The binder, a nanobody, covers the surface of an Omnitrophica bacterium thioredoxin around its Trp-Cys-Gly-Pro-Cys active-site motif and the neighbouring loops. All structures and outcomes here are a computational model's view of the interface, and none comes from the laboratory.

Target sequence: MEKKLTGENFETEVIDSQTPVLVDFWAPWCGPCKMISPYIEELAKEYEGRLKVCKLSVDDAPEIATKYTIMSIPALMIFKEGKVMEKRAGAIGKSELEKFIRPYVA

Starting binder: EVQLVESGGGLVQPGGSLRLSCAASGGTSRIKAMGWFRQAPGKEREFVAAIRMSTGITAYADSVKGRFTISADNSKNTAYLQMNSLKPEDTAVYYCAKIDSEDSNDWGQGTLVTVSS

The two are predicted to dock like this:
């Protein structure tokens, strides 16, 4: 299941994570964000234990969206050992999402 | 009670450009996000683009990304949609919306965009 991120838990859940983290940047007003949500949820189940999957609403934590220069959503970022490994903007299908995460998961 | 007034629709040839505007007035709530949806004949209304008024963060439907640009003037409660490289499949009535996560959107009257030779 996806973990909800806030300004309060971002460091602990993402930066300090022992496993790679996929962060889904979204908002309720974003139609395309809702289209990819089922794919992200499916991958969270498939990669449980090997990938931590989190979501962050740019409305609820705008300071984090600013820090990582999120100008358009949906946006996906992969963190490993506290560092940004990959960033992608735009809606994508499940196959493309799997290709995005596969290099960073053992 | 918010009122949304669209302008800028019309007839344009393929490859052309149009700029839509939407001004919001009235209502007592701060506008979180504004955007456009469109409806072609016989089809359901679909999301086109939206912008968070306070931050400028945007979202686009895949079919218009790279061709359409949404922008906002938060001081005027106004959003703009620049539509470039227009295609016949962009022909639709474009509806401005005040987008709310809790409720149905507030809608404008719609403005017709026709892309035809």
């Amino acid at each position: 299941m996806e973990k909800k991120l806030t300004g309060e838990n971002f460091e602990t859940e993402v930066i300090d994570s022992q496993t790679p983290v996929l962060v889904d940047f979204w908002a309720p007003w974003c139609g395309p964000c809702k289209m990819i949500s089922p794919y992200i949820e499916e991958l969270a189940k498939e990669y449980e234990g090997r990938l931590k999957v989190c979501k962050l609403s740019v409305d609820d934590a705008p300071e984090i969206a600013t820090k990582y220069t999120i100008m358009s959503i949906p946006a996906l970022m992969i963190f490993k050992e506290g560092k940004v490994m990959e960033k992608r903007a735009g809606a994508i299908g499940k196959s493309e999402l799997e290709k995005f995460i596969r290099p960073y998961v053992a | 009670e918010v009122q949304l007034v669209e302008s800028g629709g019309g007839l344009v040839q393929p490859g052309g450009s149009l700029r839509l505007s939407c001004a919001a007035s009235g209502g007592t709530s701060r506008i979180k996000a504004m955007g456009w949806f469109r409806q072609a004949p016989g089809k359901e209304r679909e999301f086109v683009a939206a912008i968070r008024m306070s931050t400028g963060i945007t979202a686009y439907a895949d079919s218009v990304k790279g061709r359409f640009t949404i922008s906002a003037d938060n001081s005027k409660n106004t959003a703009y949609l620049q539509m470039n490289s227009l295609k016949p499949e962009d022909t639709a009535v474009y509806y401005c919306a005040k987008i709310d996560s809790e409720d149905s959107n507030d809608w404008g009257q719609g403005t017709l965009v026709t892309v035809s030779s």

Residues are numbered sequentially along each chain, without an antibody numbering scheme. Mutations are always in the binder, and each step is compared with the parent sequence, the best design up to that point.

## Step 1: A33G+S101D

Ala33 in CDR1 packs on target Trp29, and Ser101 in CDR3 on target Pro28. With A33G+S101D, predicted binding stays about level, and the parent sequence is retained. Gly33 makes no steady contact, binder Ile57 leaves Trp29, and Asp101 comes near the like charge of target Asp59. These apparent drawbacks carry no clear cost.

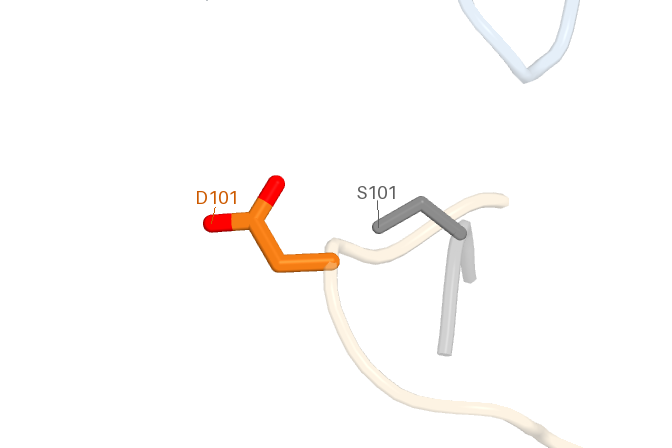
S101D, with the old side chain gray and the new orange; target residues, blue in the close-ups, are too distant to appear here. Dashes in these pictures mark polar contacts in a single prediction; the text follows the consensus of the predictions, so the two can differ.

## Step 2: S101N+E102L

Ser101 rests on target Pro28, while its CDR3 neighbour Glu102 has no steady contact. The S101N+E102L variant gains predicted affinity and becomes the parent sequence. Asn101 stays on Pro28, and Leu102 forms a backbone hydrogen bond with it while packing on target Trp29, Cys30, Gly31 and Lys34. Binder Lys65 loses its hydrogen bond to target Ala89. Nonpolar cover of the active-site motif plausibly explains the gain, although neither mutation is tested alone.

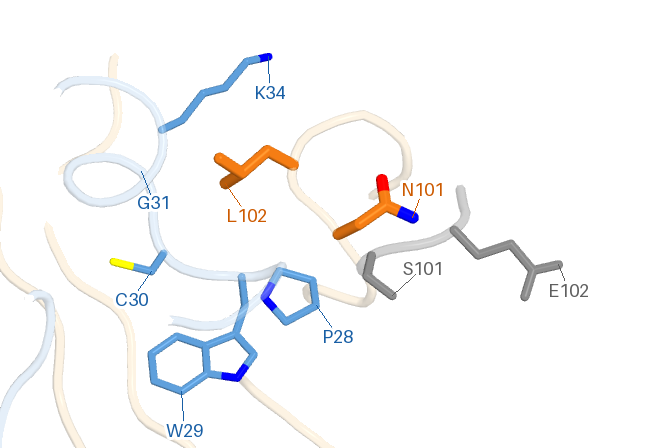
S101N+E102L beside target Pro28, Trp29, Cys30, Gly31 and Lys34.

## Step 3: I57V+L102Q

Ile57 in CDR2 touches target Trp29, Val58, Ser72 and Ile73, and Leu102 covers the active-site motif. In silico, the affinity of I57V+L102Q declines relative to the parent sequence, so both mutations are dropped. Val57 reaches only Trp29 and Ile73, and Gln102 makes no steady contact. Either loss of hydrophobic packing could be responsible.

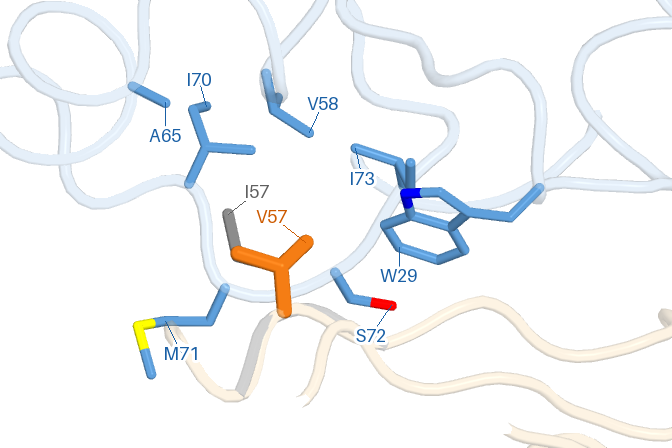
I57V among target Trp29, Val58 and Ile70 to Ile73.

## Step 4: A50V

Ala50 in CDR2 packs against target Trp29. When A50V is modelled, the complex is strongly destabilized, and the mutation is rejected. The binder no longer settles into a reliable position, so its new contacts cannot be read. A likely explanation is that the tryptophan leaves little room for a branched side chain.

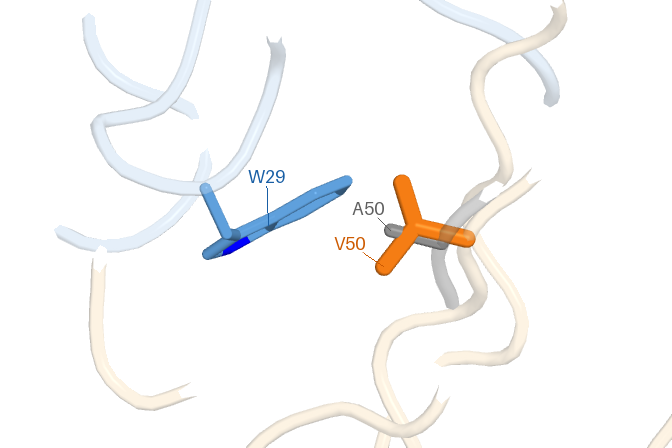
A50V next to target Trp29.

## Step 5: I57Q

Ile57 lies between target Trp29, Val58, Ser72 and Ile73. With I57Q, predicted binding drops sharply, and isoleucine stays. Gln57 packs on target Val58 and Met71 and hydrogen-bonds to the Ile70 backbone. Binder Lys32 gains a salt bridge with target Asp59, while binder Thr58 loses a backbone hydrogen bond to target Ser72. The new polar contacts apparently cannot replace a hydrocarbon side chain in this largely nonpolar patch.

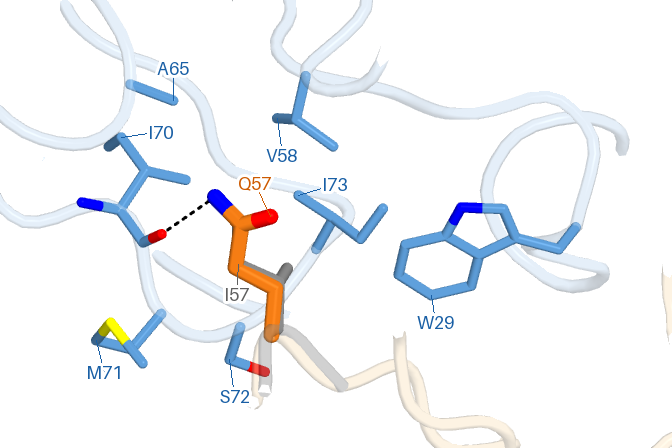
I57Q with target Trp29, Val58 and Ile70 to Ile73.

## Step 6: R52S+S104D

Arg52 in CDR2 packs on target Trp29 and forms a salt bridge with target Asp59; Ser104 in CDR3 has no steady contact. The R52S+S104D variant gains affinity in the model, and both mutations are carried forward. Ser52 touches only Trp29, Asp104 stays off the target, and binder Thr58 loses its backbone hydrogen bond to target Ser72. The contacts do not explain the gain, but they suggest that the salt bridge is dispensable.

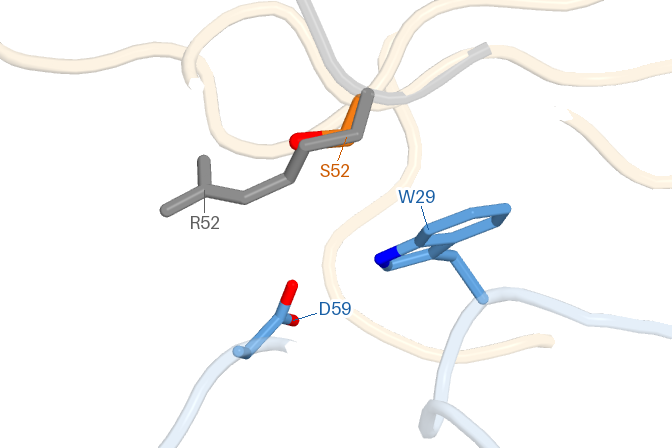
R52S near target Trp29 and Asp59.

## Step 7: A50M+G56L

Ala50 meets target Trp29, and Gly56 in CDR2 only grazes target Met71. The computed affinity of A50M+G56L falls below that of the parent sequence, which stands. Both new residues keep the same partners, but binder Leu102 loses target Trp29, Gly31 and Lys34. Extra bulk at position 50 may disturb the packing around the tryptophan, though Leu56 could also contribute.

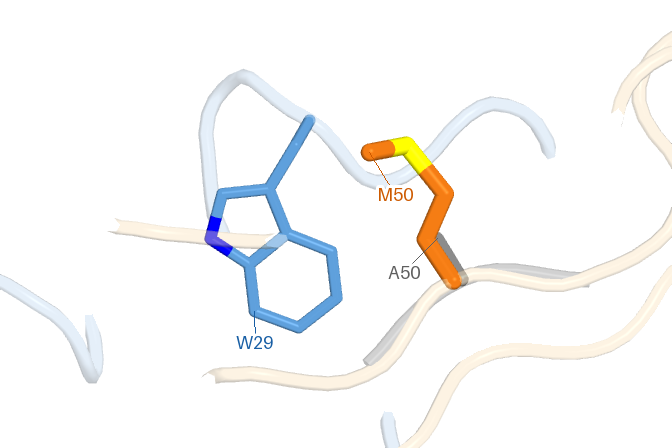
A50M against target Trp29.

## Step 8: N101S+L102I

Asn101 touches target Pro28, and Leu102 spans target Trp29, Cys30, Gly31 and Lys34. When N101S+L102I is modelled, the complex is essentially unaffected, and the parent sequence remains. Ser101 holds Pro28, while Ile102 makes a backbone hydrogen bond to it and packs on Gly31 and Lys34. A similar aliphatic side chain seems an adequate substitute here.

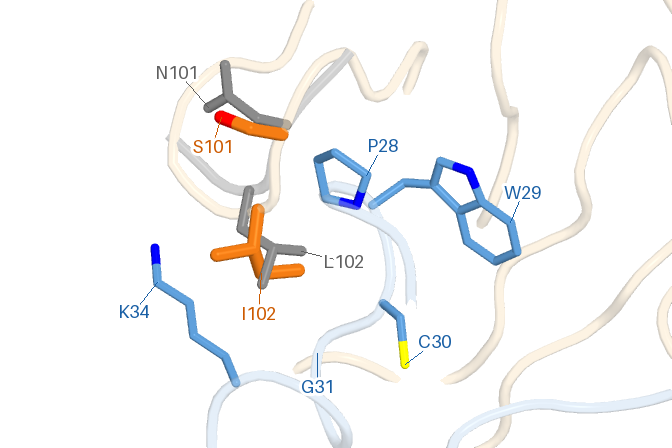
N101S+L102I along target Pro28 to Gly31 and Lys34.

## Step 9: T55S

Thr55 in CDR2 just brushes target Pro62. Given T55S, predicted binding stays roughly level, and the mutation is not adopted. Ser55 makes no steady contact, so the threonine methyl probably contributes little at this edge of the interface.

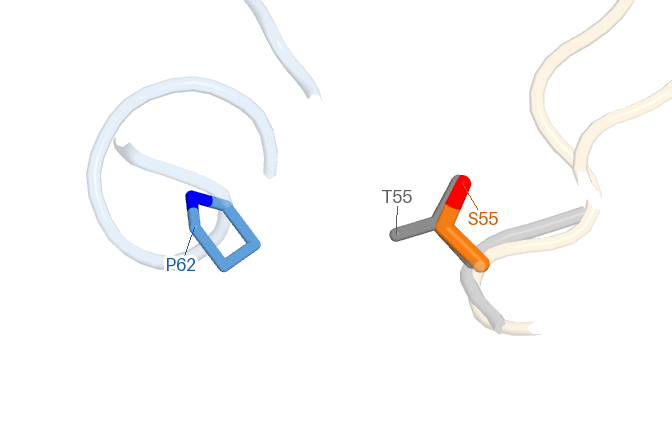
T55S near target Pro62.

## Step 10: S52R+L102F

Ser52 touches target Trp29, and Leu102 lies across the active-site motif. The S52R+L102F variant loses predicted affinity and is set aside. Arg52 restores the salt bridge to target Asp59, binder Asp103 forms another with target Lys34, and binder Ile57 and Thr58 regain earlier contacts. Phe102 bonds to the target Pro28 backbone but packs only on Lys34. The ring may fit the motif poorly, or the arginine may be a burden; the pair does not separate these effects.

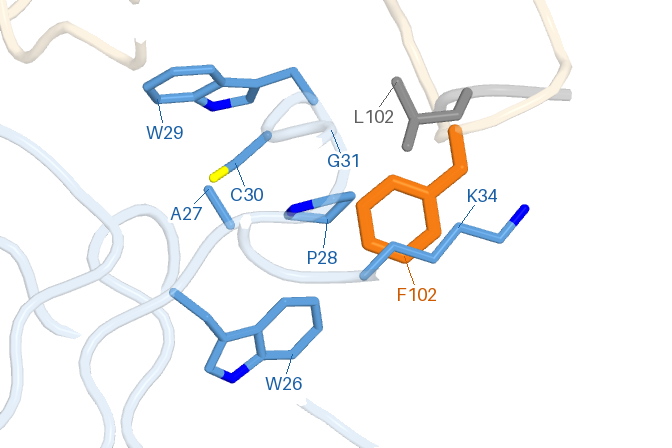
L102F beside target Trp26 to Gly31 and Lys34.

## Step 11: T58M+D100I

Thr58 in CDR2 pairs its backbone with those of target Met71 and Ile73, and Asp100 in CDR3 lightly touches target Pro28 and Trp29. In silico, T58M+D100I has lower affinity than the parent sequence and is discarded. The contacts are unchanged and leave the decline unexplained. One possibility is that threonine, which favours extended backbones, supports the pairing better.

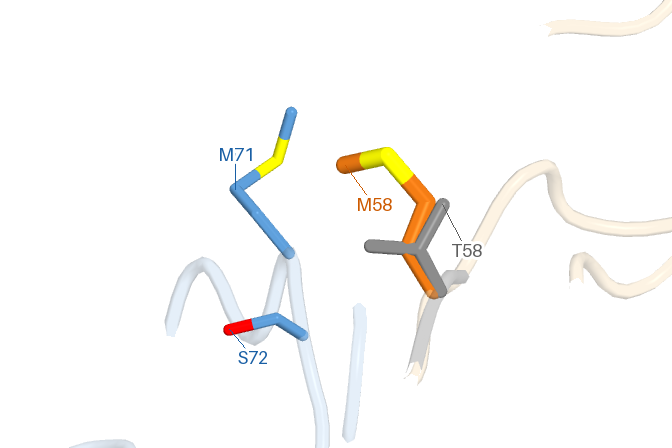
T58M alongside target Met71 and Ser72.

## Step 12: N101P+L102I

Asn101 sits on target Pro28, with Leu102 over the motif that follows it. When N101P+L102I is modelled, the complex is greatly destabilized, and the parent sequence is kept. Pro101 still touches Pro28, but Ile102 has no steady contact, even as binder Ile57 and Thr58 recover contacts elsewhere. Since Ile102 is tolerated beside serine in step 8, the likely cause is proline restricting the CDR3 backbone.

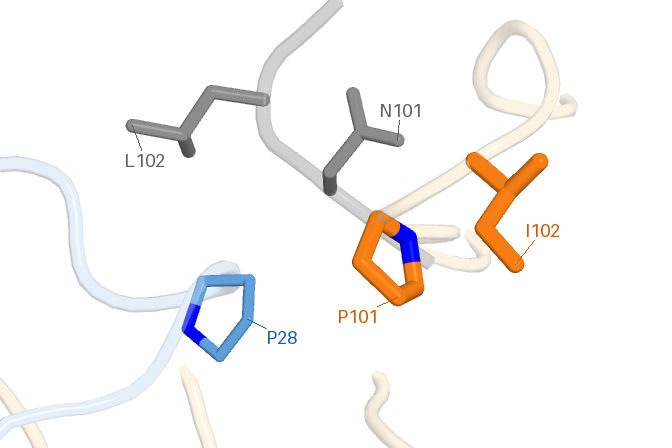
N101P+L102I near target Pro28.

## Step 13: T55A+I57L

Thr55 skims target Pro62, and Ile57 now packs on target Val58, Met71, Ser72 and Ile73. With T55A+I57L, predicted binding drops, and neither mutation is kept. Ala55 makes no steady contact, while Leu57 trades Ser72 and Ile73 for target Trp29 and Ile70. Because step 9 loses the Pro62 contact at little cost, the different branching of leucine is the more probable cause.

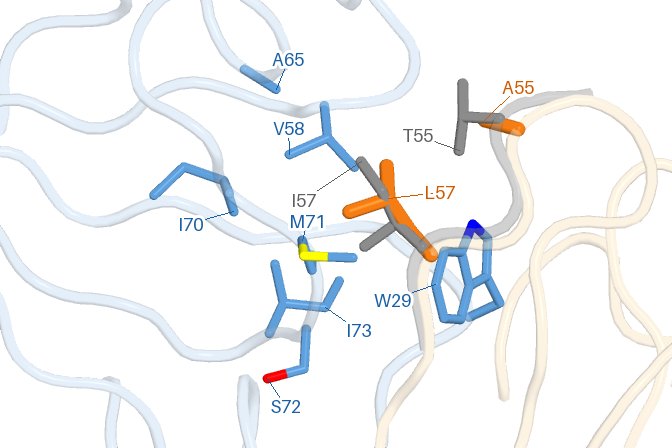
T55A+I57L with target Trp29, Val58 and Ile70 to Ile73.

## Step 14: N105I

Asn105 in CDR3 has no steady contact with the target. The N105I variant gains predicted affinity and becomes the parent sequence. Ile105 also stays off the target, so the contacts offer no explanation. An indirect effect on the shape of CDR3 is conceivable.

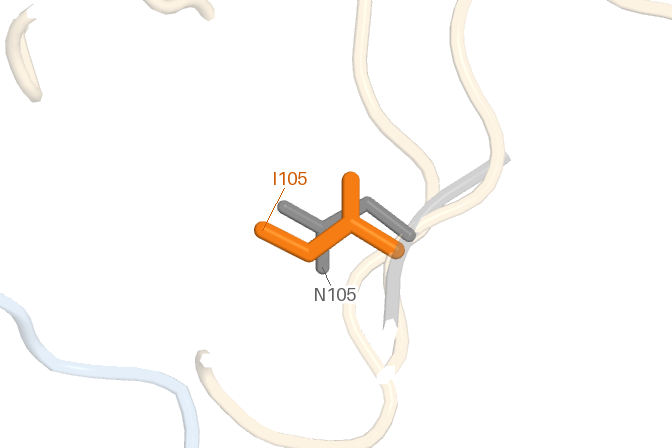
N105I, with no target residue close enough to be drawn.

## Step 15: N101T+D104S

Asn101 packs on target Pro28, whereas Asp104 has no steady partner on the target. The computed affinity of N101T+D104S declines, and the parent sequence stands. Neither new residue holds a contact, and binder Leu102 loses its backbone bond to Pro28 and its packing on target Trp29 and Cys30. Binder Lys32 picks up Trp29 and a salt bridge with target Asp59, which apparently fails to offset the loosening of CDR3.

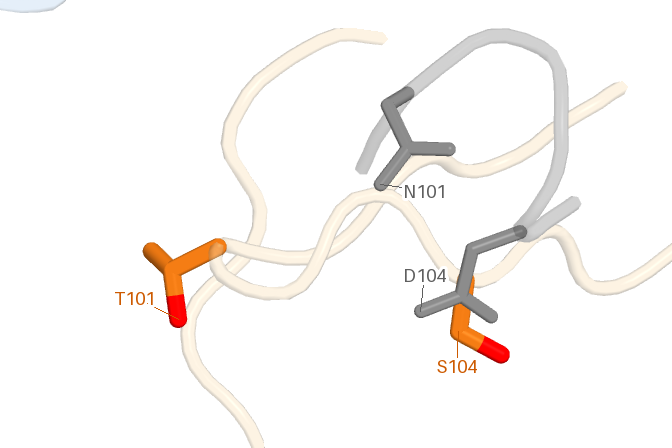
N101T+D104S, with no target residue near enough to appear.

## Step 16: S52D+N101S

Ser52 contacts target Trp29, and Asn101 target Pro28. When S52D+N101S is modelled, the complex is destabilized, so the pair is rejected. Both contacts persist, but Asp52 places a negative charge close to target Asp59. Repulsion is the likely reason, given that Ser101 is tolerated in step 8.

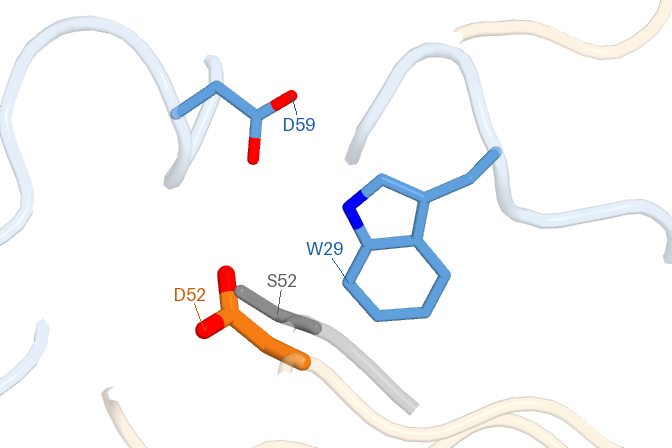
S52D near target Trp29 and Asp59.

## Step 17: G56D+A59L

In CDR2, Gly56 grazes target Met71, and Ala59 packs on target Cys30 and Ile73. With G56D+A59L, predicted binding drops steeply, and the parent sequence is retained. Asp56 remains peripheral, while Leu59 exchanges Ile73 for target Pro32. Binder Thr55 and Ile57 gain target Pro62 and Ile70, respectively, but framework Phe47 loses target Cys30, Gly31 and Pro32. The leucine probably crowds Phe47 off the motif, although the loss of glycine may also matter.

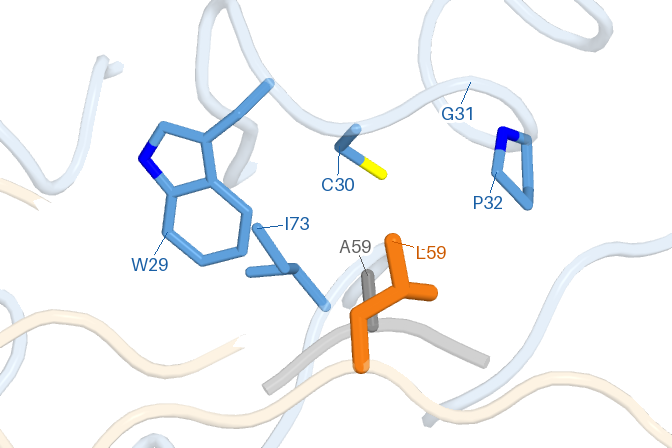
A59L among target Trp29 to Pro32 and Ile73.

## What the target asks of a binder

The best design is that of step 14, carrying R52S+S101N+E102L+S104D+N105I. It is predicted to bind far better than the starting binder, with a confidently modelled interface.

Final binder: EVQLVESGGGLVQPGGSLRLSCAASGGTSRIKAMGWFRQAPGKEREFVAAISMSTGITAYADSVKGRFTISADNSKNTAYLQMNSLKPEDTAVYYCAKIDNLDDIDWGQGTLVTVSS

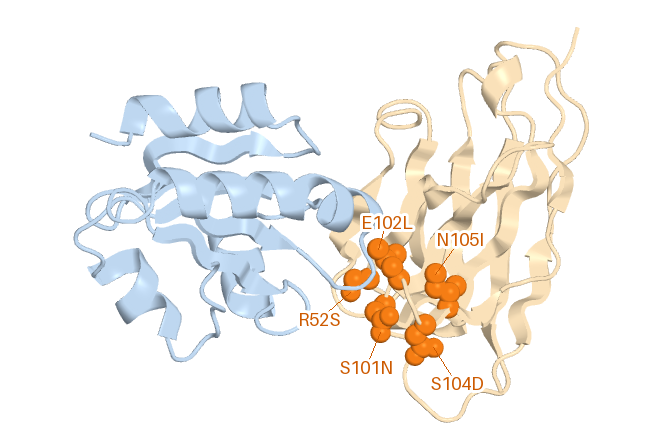
The final complex, with the target pale blue, the binder pale orange and the mutated side chains as orange spheres.

The predictions favour close, mostly nonpolar packing around the active-site motif. Target Trp29 is enclosed by binder Ala33, Ala50, Ser52, Ile99 and Leu102, with alanine preferred at position 50 and a small, neutral residue at 52. Binder Phe47 covers target Cys30 to Pro32, and appears to need the small Ala59 beside it. Binder position 102 suits leucine or isoleucine, with asparagine or serine at 101 resting on target Pro28. Ile105 helps without a steady contact.

Along target Met71 to Ile73, the predictions favour isoleucine at binder position 57 and the backbone pairing of Thr58. They argue against bulk at positions 50 and 59, a polar residue at 57, proline at 101 and an acid at 52, although several of these lessons rest on paired mutations. Added salt bridges do not rescue any variant in which the nonpolar packing is disrupted.